Minibinder design against WD repeat-containing protein 7

The site on this target, WD repeat-containing protein 7 from Endopterygota, consists largely of β-strands and poses a double chemical problem. Exposed backbone amides and carbonyls need hydrogen-bond partners, while the many nonpolar side chains between them need cover from water. What is said here about binding rests on computed evaluation of predicted structures, and nothing was measured.

Target sequence: MTAGTSLVVPIVLWGRIAPTHCISCIYLSRDQKTLVTGCYDGQICLWQVDPETLKMTPRCLLVGHTAPIMCLSRASVIMEQNFIVSSSESGEMCTWDLVDGKCREAVKLSSVHTQMLPYVSAGGEDVRLFCSGYYPEVLVMDPFSLEVLFTLSSRVHPDWISALHVLRPAKRKGRFYVHTS

Starting minibinder, 63 residues: EIQKVTILVYYPDEDGEEREAEKDAEIDLDEESQTVIVPLPDKKVEVTFHVQPFGETVLWEVV

Computed backbone of the complex, before any changes:
């Protein structure tokens, strides 16, 4: 840890020209009232969206990641439980509550995700994150504990997985299949 | 534990040109929340830091 390094907190009160800020990824909440932007400096900004005018007002900055934000995903299915997961280029992951901005869980993995896909099983409220990135496997993670639940891999000359497709199971006892390319 | 922070507020002046206000402060990571005042012309920005197990949540209000 570098002693004496000052944390810089940029706050933008909009004028005619938006500041040049390298946004690395975005997420719009299911109710479309919250926009989340990840930045190359690792900071995450929450924006309040006016649904009638589409005016966006920056409201909150989430500080903690030390590397570019690579991807954002929802962590919950219920609109009143607005949780998201962020993943950085250094393998940091956080689960954030969008209502109060509180970090509920944080981990650092050796695996760097470039994509996270939320999946909800039929009949349940369990969300699983199907993650892919700079590694040959697909990691299935719990979005609240940030634990890797299991790993999907190929045994024959594994390739980087560049696309992820999850078939939604039919009602009750449905199966899912991962399509790799 | 003390975290040094530099708060940069980018705001439009009366002509709409972007201006920058800077405030250096220290936050105590053992406190749950702390507020820093950044003065601007004719108003101020109250910046609140909520310390989390990982990082901080930063909120602000123009008053």
């Amino acid at each position: 840890m570098t002693a004496g390094t000052s944390l810089v907190v940029p706050i933008v009160l909009w004028g005619r020209i938006a500041p040049t800020h390298c946004i690395s990824c975005i997420y719009l909440s299911r109710d479309q009232k919250t926009l989340v932007t990840g930045c190359y400096d690792g900071q995450i900004c929450l924006w309040q969206v006016d649904p009638e005018t589409l005016k966006m007002t920056p409201r909150c900055l989430l500080v903690g990641h030390t590397a570019p934000i690579m991807c954002l995903s929802r962590a919950s299915v219920i609109m009143e439980q607005n949780f998201i997961v962020s993943s950085s280029e250094s393998g940091e992951m956080c689960t954030w509550d969008l209502v109060d901005g509180k970090c509920r869980e944080a981990v650092k993995l050796s695996s760097v995700h470039t994509q996270m896909l939320p999946y909800v099983s039929a009949g349940g409220e369990d969300v699983r994150l199907f993650c892919s990135g700079y590694y040959p496997e697909v990691l299935v993670m719990d979005p609240f504990s940030l634990e890797v639940l299991f790993t999907l891999s190929s045994r024959v000359h594994p390739d980087w997985i560049s696309a992820l497709h999850v078939l939604r199971p039919a009602k009750r006892k449905g199966r899912f299949y991962v399509h790799t390319s | 534990e003390i975290q040094k922070v530099t708060i940069l507020v980018y705001y439009p002046d009366e002509d709409g040109e972007e201006r920058e206000a800077e405030k250096d402060a220290e936050i105590d990571l053992d406190e749950e929340s702390q507020t820093v005042i950044v003065p601007l012309p004719d108003k101020k920005v109250e910046v609140t830091f909520h310390v989390q197990p990982f990082g901080e949540t930063v909120l602000w209000e123009v008053v």

In the starting model, binder strand 1 paired with the target from Leu7 to Leu13, and binder strand 5 paired with target Leu61 and Val63. A script chose the substitutions, and each mutant was built on the running best and compared with it.

1. Introducing F54L loosened predicted binding. Binder Phe54, in the loop before strand 5, had rested against target Gly64, His65, Cys94, Cys103 and Ala106. The mutant could not be placed reliably, so its contacts were unknown. In this background the smaller leucine may have covered too little of that patch. The starting design remained the running best.

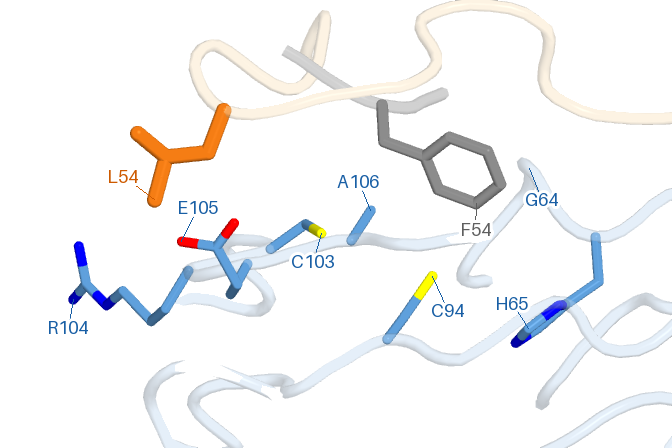
F54L laid onto the earlier pose near target Gly64, His65, Cys94, Cys103 and Ala106, with the old side chain gray, the new one orange and target residues blue. Here and below, any dashes link polar atoms that lie close in one sampled model; some don't hold up in repeat predictions, and the text doesn't count them.

2. The computed effect of I7L/V47I was unfavorable. Binder Ile7 in strand 1 had only grazed target Val9 and Ile11, while binder Val47 in strand 4 had leaned on that same Ile11. No dependable model of the complex emerged. Both substitutions preserved hydrophobicity, which suggested a problem of shape, though it could not be traced to either one. The pair was dropped.

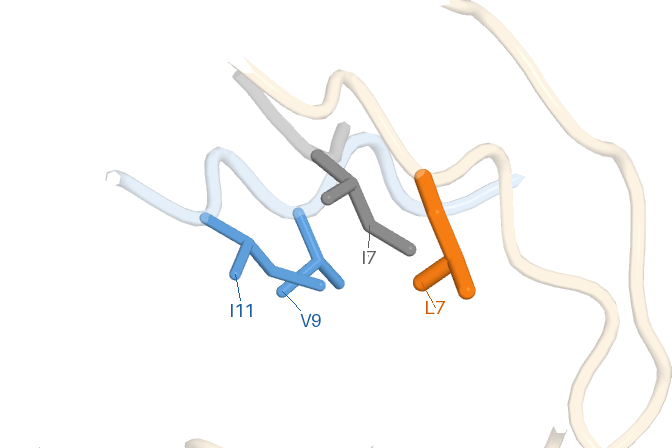
I7L beside target Val9 and Ile11.

3. The I7M mutant was predicted to bind about as strongly as the running best. The flexible methionine brushed only target Val9. Elsewhere, binder Val9 gained contact with target Ile11 and binder Trp60 hydrogen-bonded to the backbone of target Pro58, while binder Thr6 lost a backbone hydrogen bond to target Ser6. These small shifts may have cancelled out, and Ile7 was retained.

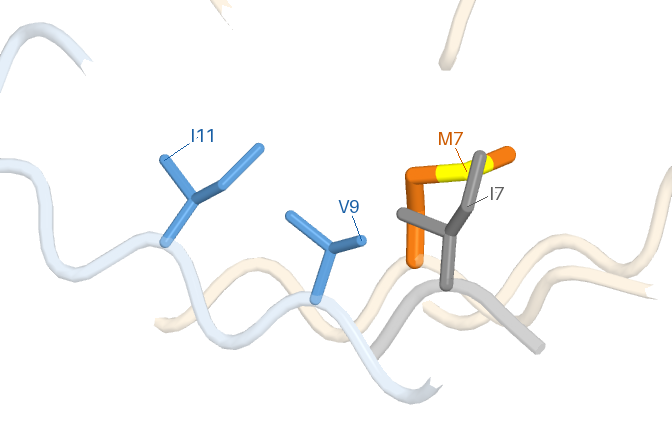
I7M beside target Val9 and Ile11.

4. With E18D/V58I/L59K, modelled binding became tighter. In binder strand 2, Glu18 had scarcely reached target Pro19, whereas Asp18 formed a salt bridge with target Arg16. In strand 5, Ile58 kept valine's backbone pairing with target Leu61 and its contact with target Val9, and now also pressed against Leu61. Lys59 lay against target Cys60 as leucine had. New hydrogen bonds also ran from binder Lys4 and Trp60 to target Ser6 and Pro58, respectively. The charge pair and the extra nonpolar contact were both plausible contributors, and all three substitutions were carried forward.

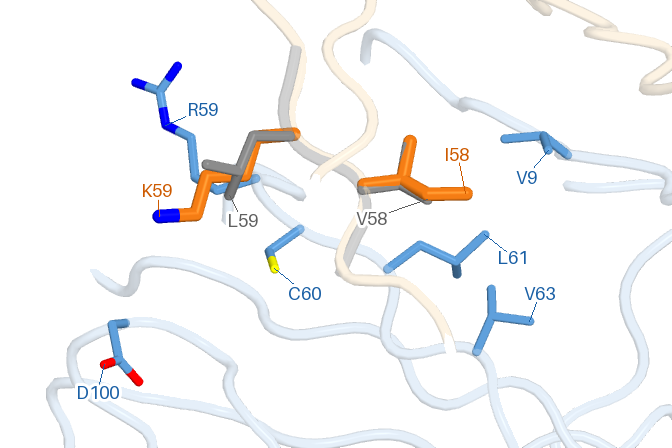
V58I/L59K among target Val9, Arg59, Cys60, Leu61 and Val63.

5. For K4W/Q52I/K59Y, the predicted effect was strongly unfavorable. Binder Lys4 had contacted target Ser6 and paired with target Leu7. Binder Gln52 had touched target Lys102 and Cys103, hydrogen-bonding to the latter's backbone, and binder Lys59 had met target Cys60. The mutant had no trustworthy placement. Isoleucine cannot make a side-chain hydrogen bond, and the two aromatic rings may have crowded their surroundings, but these explanations could not be separated. None of the three was kept.

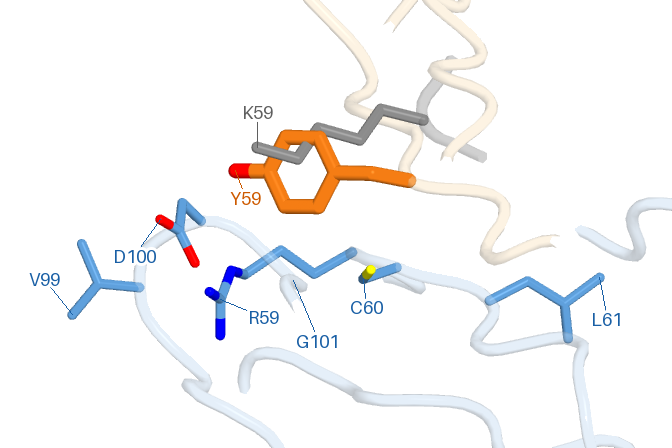
K59Y near target Arg59, Cys60, Leu61 and Asp100.

6. The T6H/E56I mutant was expected to bind more strongly. Binder His6 kept the backbone pairing with target Leu7 and Val9 but gave up threonine's hydrogen bonds to target Ser6, and binder Leu8 lost contact with target Val8. Binder Ile56 paired with target Val63 just as glutamate had. The contacts therefore did not explain the gain. Isoleucine is β-branched and favors extended backbone, so it may have steadied strand 5. The mutant became the running best.

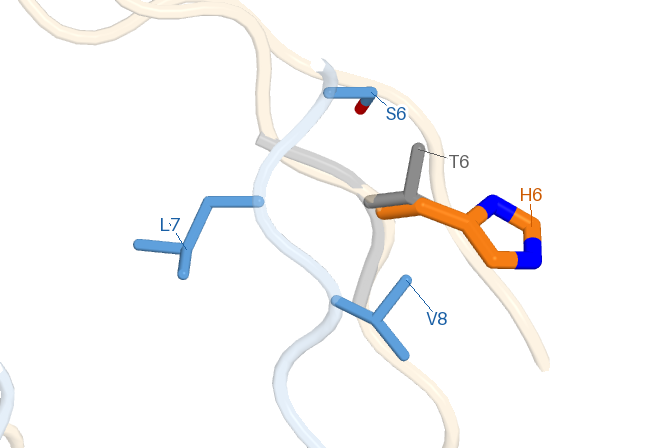
T6H beside target Ser6, Leu7 and Val8.

7. Introducing G55N tightened predicted binding. At the start of binder strand 5, Gly55 had made only glancing contact with target Val63 and Gly64. Asn55 settled against target Trp96 and Cys103 and hydrogen-bonded to the backbone of target Gly101 and Cys103. A short amide can both donate and accept hydrogen bonds, which probably suited this stretch of main chain. The gain came even though binder Asp18 lost its salt bridge to target Arg16, and Asn55 was carried forward.

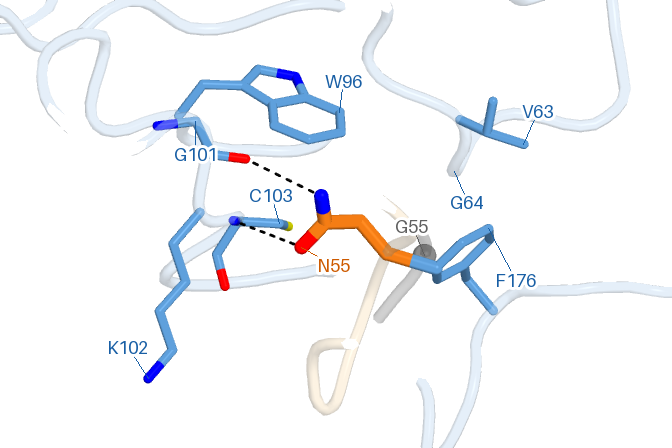
G55N near target Trp96, Gly101, Lys102 and Cys103.

8. The modelled effect of E32S/N55G was unfavorable. Binder loop position 32 had no consistent target contact as either glutamate or serine. Restoring Gly55 removed the contacts with target Trp96, Gly101 and Cys103, leaving only a light touch on target Val63 and Gly64. Binder Gln3 reached target Met1 and binder Gln52 hydrogen-bonded to the backbone of target Cys103, evidently without making up the difference. Given the previous mutant, losing asparagine was the likely cause, and the running best stood.

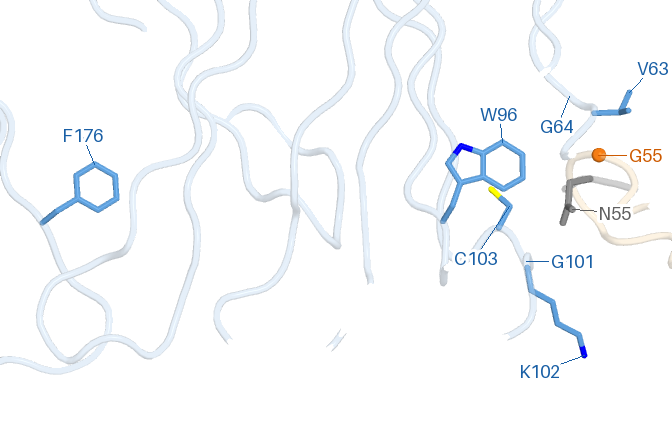
N55G near target Val63, Gly64, Trp96, Gly101 and Cys103.

9. The H6K/F54H mutant was predicted to bind less strongly. Binder Lys6 preserved the pairing with target Leu7 and Val9, and binder Leu8 regained target Val8. Binder Phe54 had by now been lying against target Cys103, Arg104 and Ala106, and histidine kept Cys103 and Ala106 but lost Arg104. A more polar ring may have suited this partly nonpolar patch less well, although Lys6 could also have been responsible. Both substitutions were discarded.

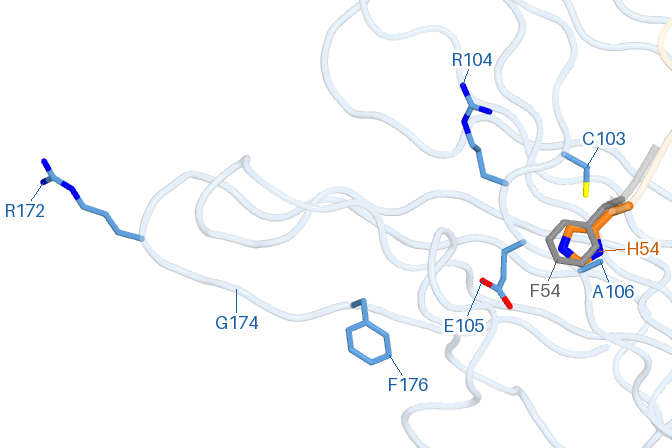
F54H beside target Cys103, Arg104, Glu105 and Ala106.

10. With Q52N/F54L, computed binding became tighter. Binder Asn52, in strand 4, stayed against target Lys102 as glutamine had. Binder Leu54 kept target Cys103 and exchanged Arg104 and Ala106 for Glu105. F54L alone had lowered predicted binding in mutant 1, so its effect may have depended on context: Asn55 now held the adjacent target backbone, and the loop sat differently. The shorter amide at position 52 could also have helped. Both substitutions entered the running best.

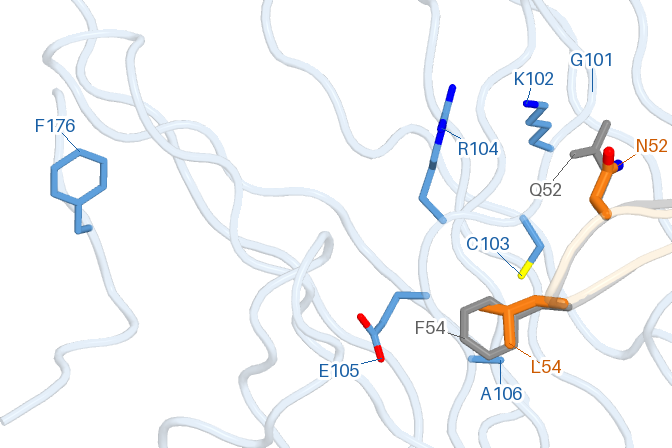
Q52N/F54L along target Lys102, Cys103, Arg104, Glu105 and Ala106.

11. The predicted effect of L8A/I56E was strongly unfavorable. Binder Leu8 had paired with target Val9 and Ile11, and binder Ile56 with target Val63, all through backbone atoms. The mutant yielded no credible arrangement of the complex. Alanine and glutamate retain those atoms but favor strands less than the residues they replaced, so both paired edges may have been destabilized. Neither substitution was tested alone, and neither was kept.

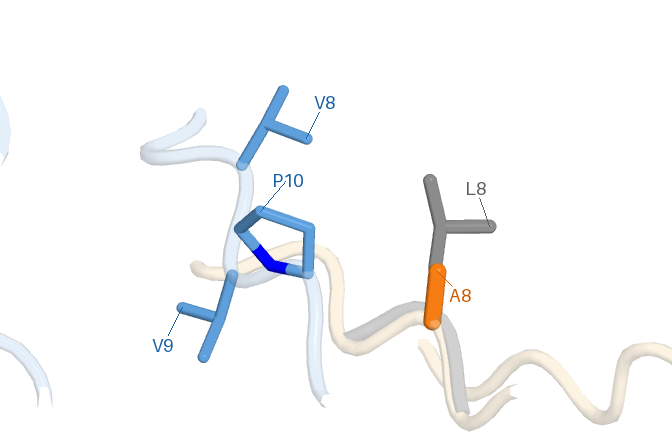
L8A laid onto the earlier pose beside target Val8, Val9 and Pro10.

12. The N55H mutant was expected to bind much less strongly. Binder His55 still touched target Trp96 and Cys103, added Lys102 and kept the hydrogen bond to the Cys103 backbone, but lost the one to Gly101. Binder Asn52, Leu54 and Asp18 came away from target Lys102, Glu105 and Ile17, respectively, while binder Lys59 and Trp60 gained contacts with target Cys60 and Pro58. The bulkier ring probably could not match the amide's geometry and disturbed its neighbors. Asn55 stayed.

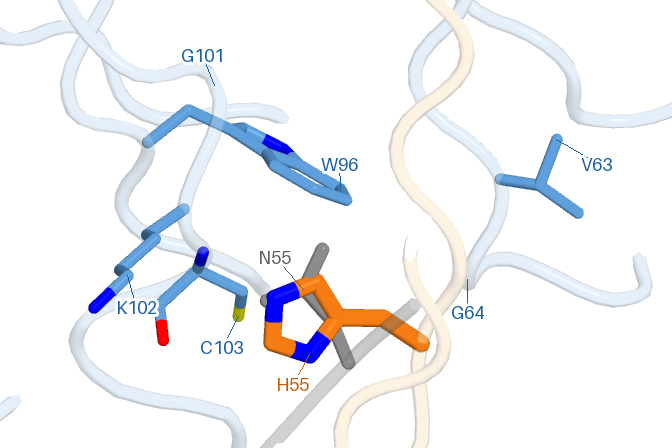
N55H near target Trp96, Gly101, Lys102 and Cys103.

13. Introducing K4H/P12H/T57Q loosened modelled binding. The binder shifted on the target. Binder position 4 left target Ser6 and Leu7 and only skimmed Trp14 and Gly15, while binder position 12 left target Trp14 to pair with Ser6 and touch Leu7, suggesting that strand 1 had reversed direction. Binder Gln57 reached target Cys60, Leu62 and Gly101 but lacked threonine's hydrogen bond to the Gly101 backbone. With so much rearranged, no single cause could be assigned, and the mutant was set aside.

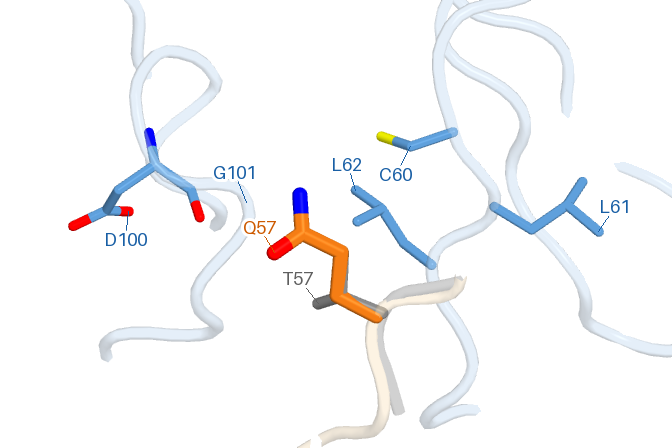
T57Q, with the old binder laid onto the new pose, near target Cys60, Leu62 and Gly101.

14. The computed effect of I7T/N52Q was essentially null. Binder Thr7, β-branched like isoleucine, kept the contact with target Val9, and binder Gln52 kept the one with target Lys102. Unless opposing effects cancelled, either amide served at position 52, which hinted that Leu54 had contributed to the gain in mutant 10. The running best was unchanged.

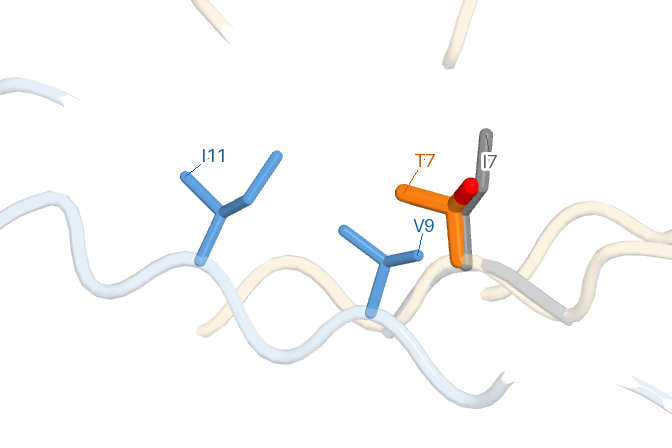
I7T beside target Val9 and Ile11.

15. The H6W/Y10M mutant was predicted to bind less strongly. Binder His6 had paired with target Leu7 and Val9, whereas Trp6 merely brushed target Ile11. Binder Tyr10 had covered target Pro10 and Val12 and paired with Ile11 and Leu13, whereas Met10 made no lasting contact. The binder moved, and its Gln3 and Lys4 also lost their hold on target Thr5 and Leu7. Either added bulk at position 6 or the missing ring at position 10 may have upset the strand pairing. Neither was adopted.

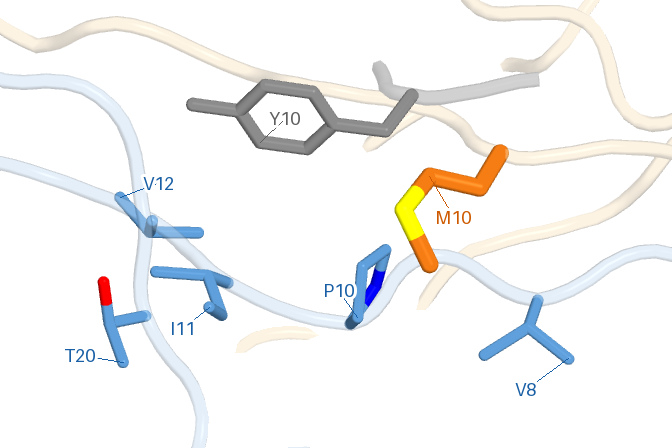
Y10M near target Pro10, Ile11 and Val12.

16. With N52L/I56H, predicted binding became far looser. Binder Asn52 had touched target Lys102, and binder Ile56 had paired with target Val63. The mutant's position on the target could not be established. As in mutant 5, a nonpolar residue replaced the amide at position 52, and as in mutant 11, position 56 lost its β-branching. Either could have mattered, and the pair was not carried forward.

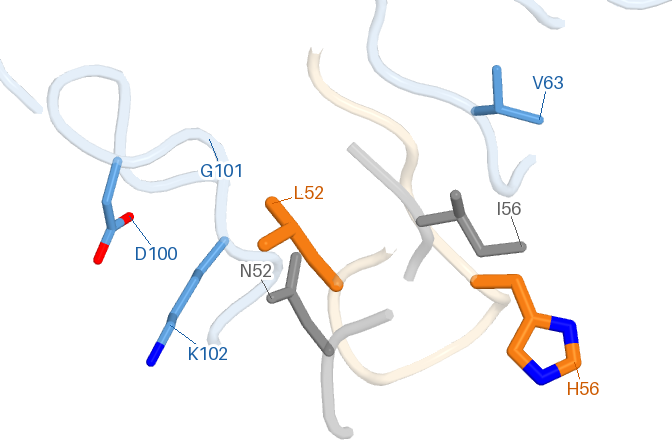
N52L/I56H near target Val63, Asp100, Gly101 and Lys102.

The best design overall was mutant 10, which carried T6H/E18D/Q52N/F54L/G55N/E56I/V58I/L59K. It was predicted to bind far better than the starting design, and its interface was modelled with confidence.

Final sequence: EIQKVHILVYYPDEDGEDREAEKDAEIDLDEESQTVIVPLPDKKVEVTFHVNPLNITIKWEVV

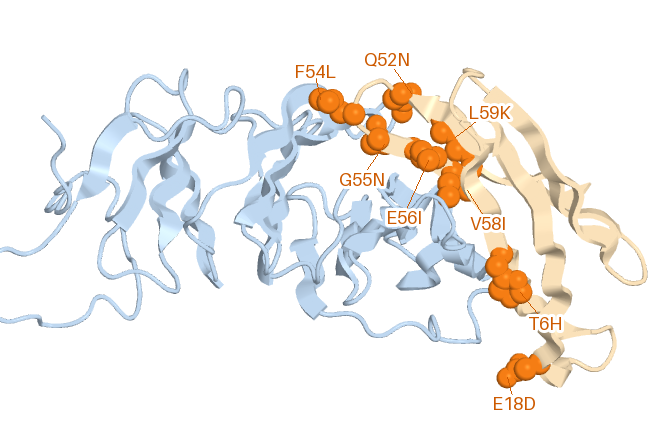
The whole final complex, with the target pale blue, the binder pale orange and side chains that differ from the start as orange spheres.

For this target, the predictions favored a binder that pairs along two strand edges. Binder Lys4, His6, Leu8 and Tyr10 supplied backbone hydrogen bonds to target Leu7, Val9, Ile11 and Leu13, and binder Ile56 and Ile58 did so to target Val63 and Leu61. Nonpolar cover came from binder Val5, Val9, Tyr10, Pro12, Val47, Phe49, Ile58, Val62 and especially Trp60, which spanned target Ile11 and Pro58 through Leu61, although most of these were never varied. The clearest preference was for the short amide of binder Asn55, facing the target backbone at Gly101 and Cys103, where binder Thr57 also hydrogen-bonded to Gly101. Less firmly, the predictions favored a β-branched residue at binder position 56, an amide at 52 and a nonpolar side chain at 54, with leucine succeeding only in the later background. Binder position 7 tolerated methionine or threonine. The predictions argued against glycine or histidine at binder position 55 and, from combined substitutions only, against tryptophan at 4 or 6, aliphatic residues at 52, and giving up Leu8, Tyr10 or Ile56.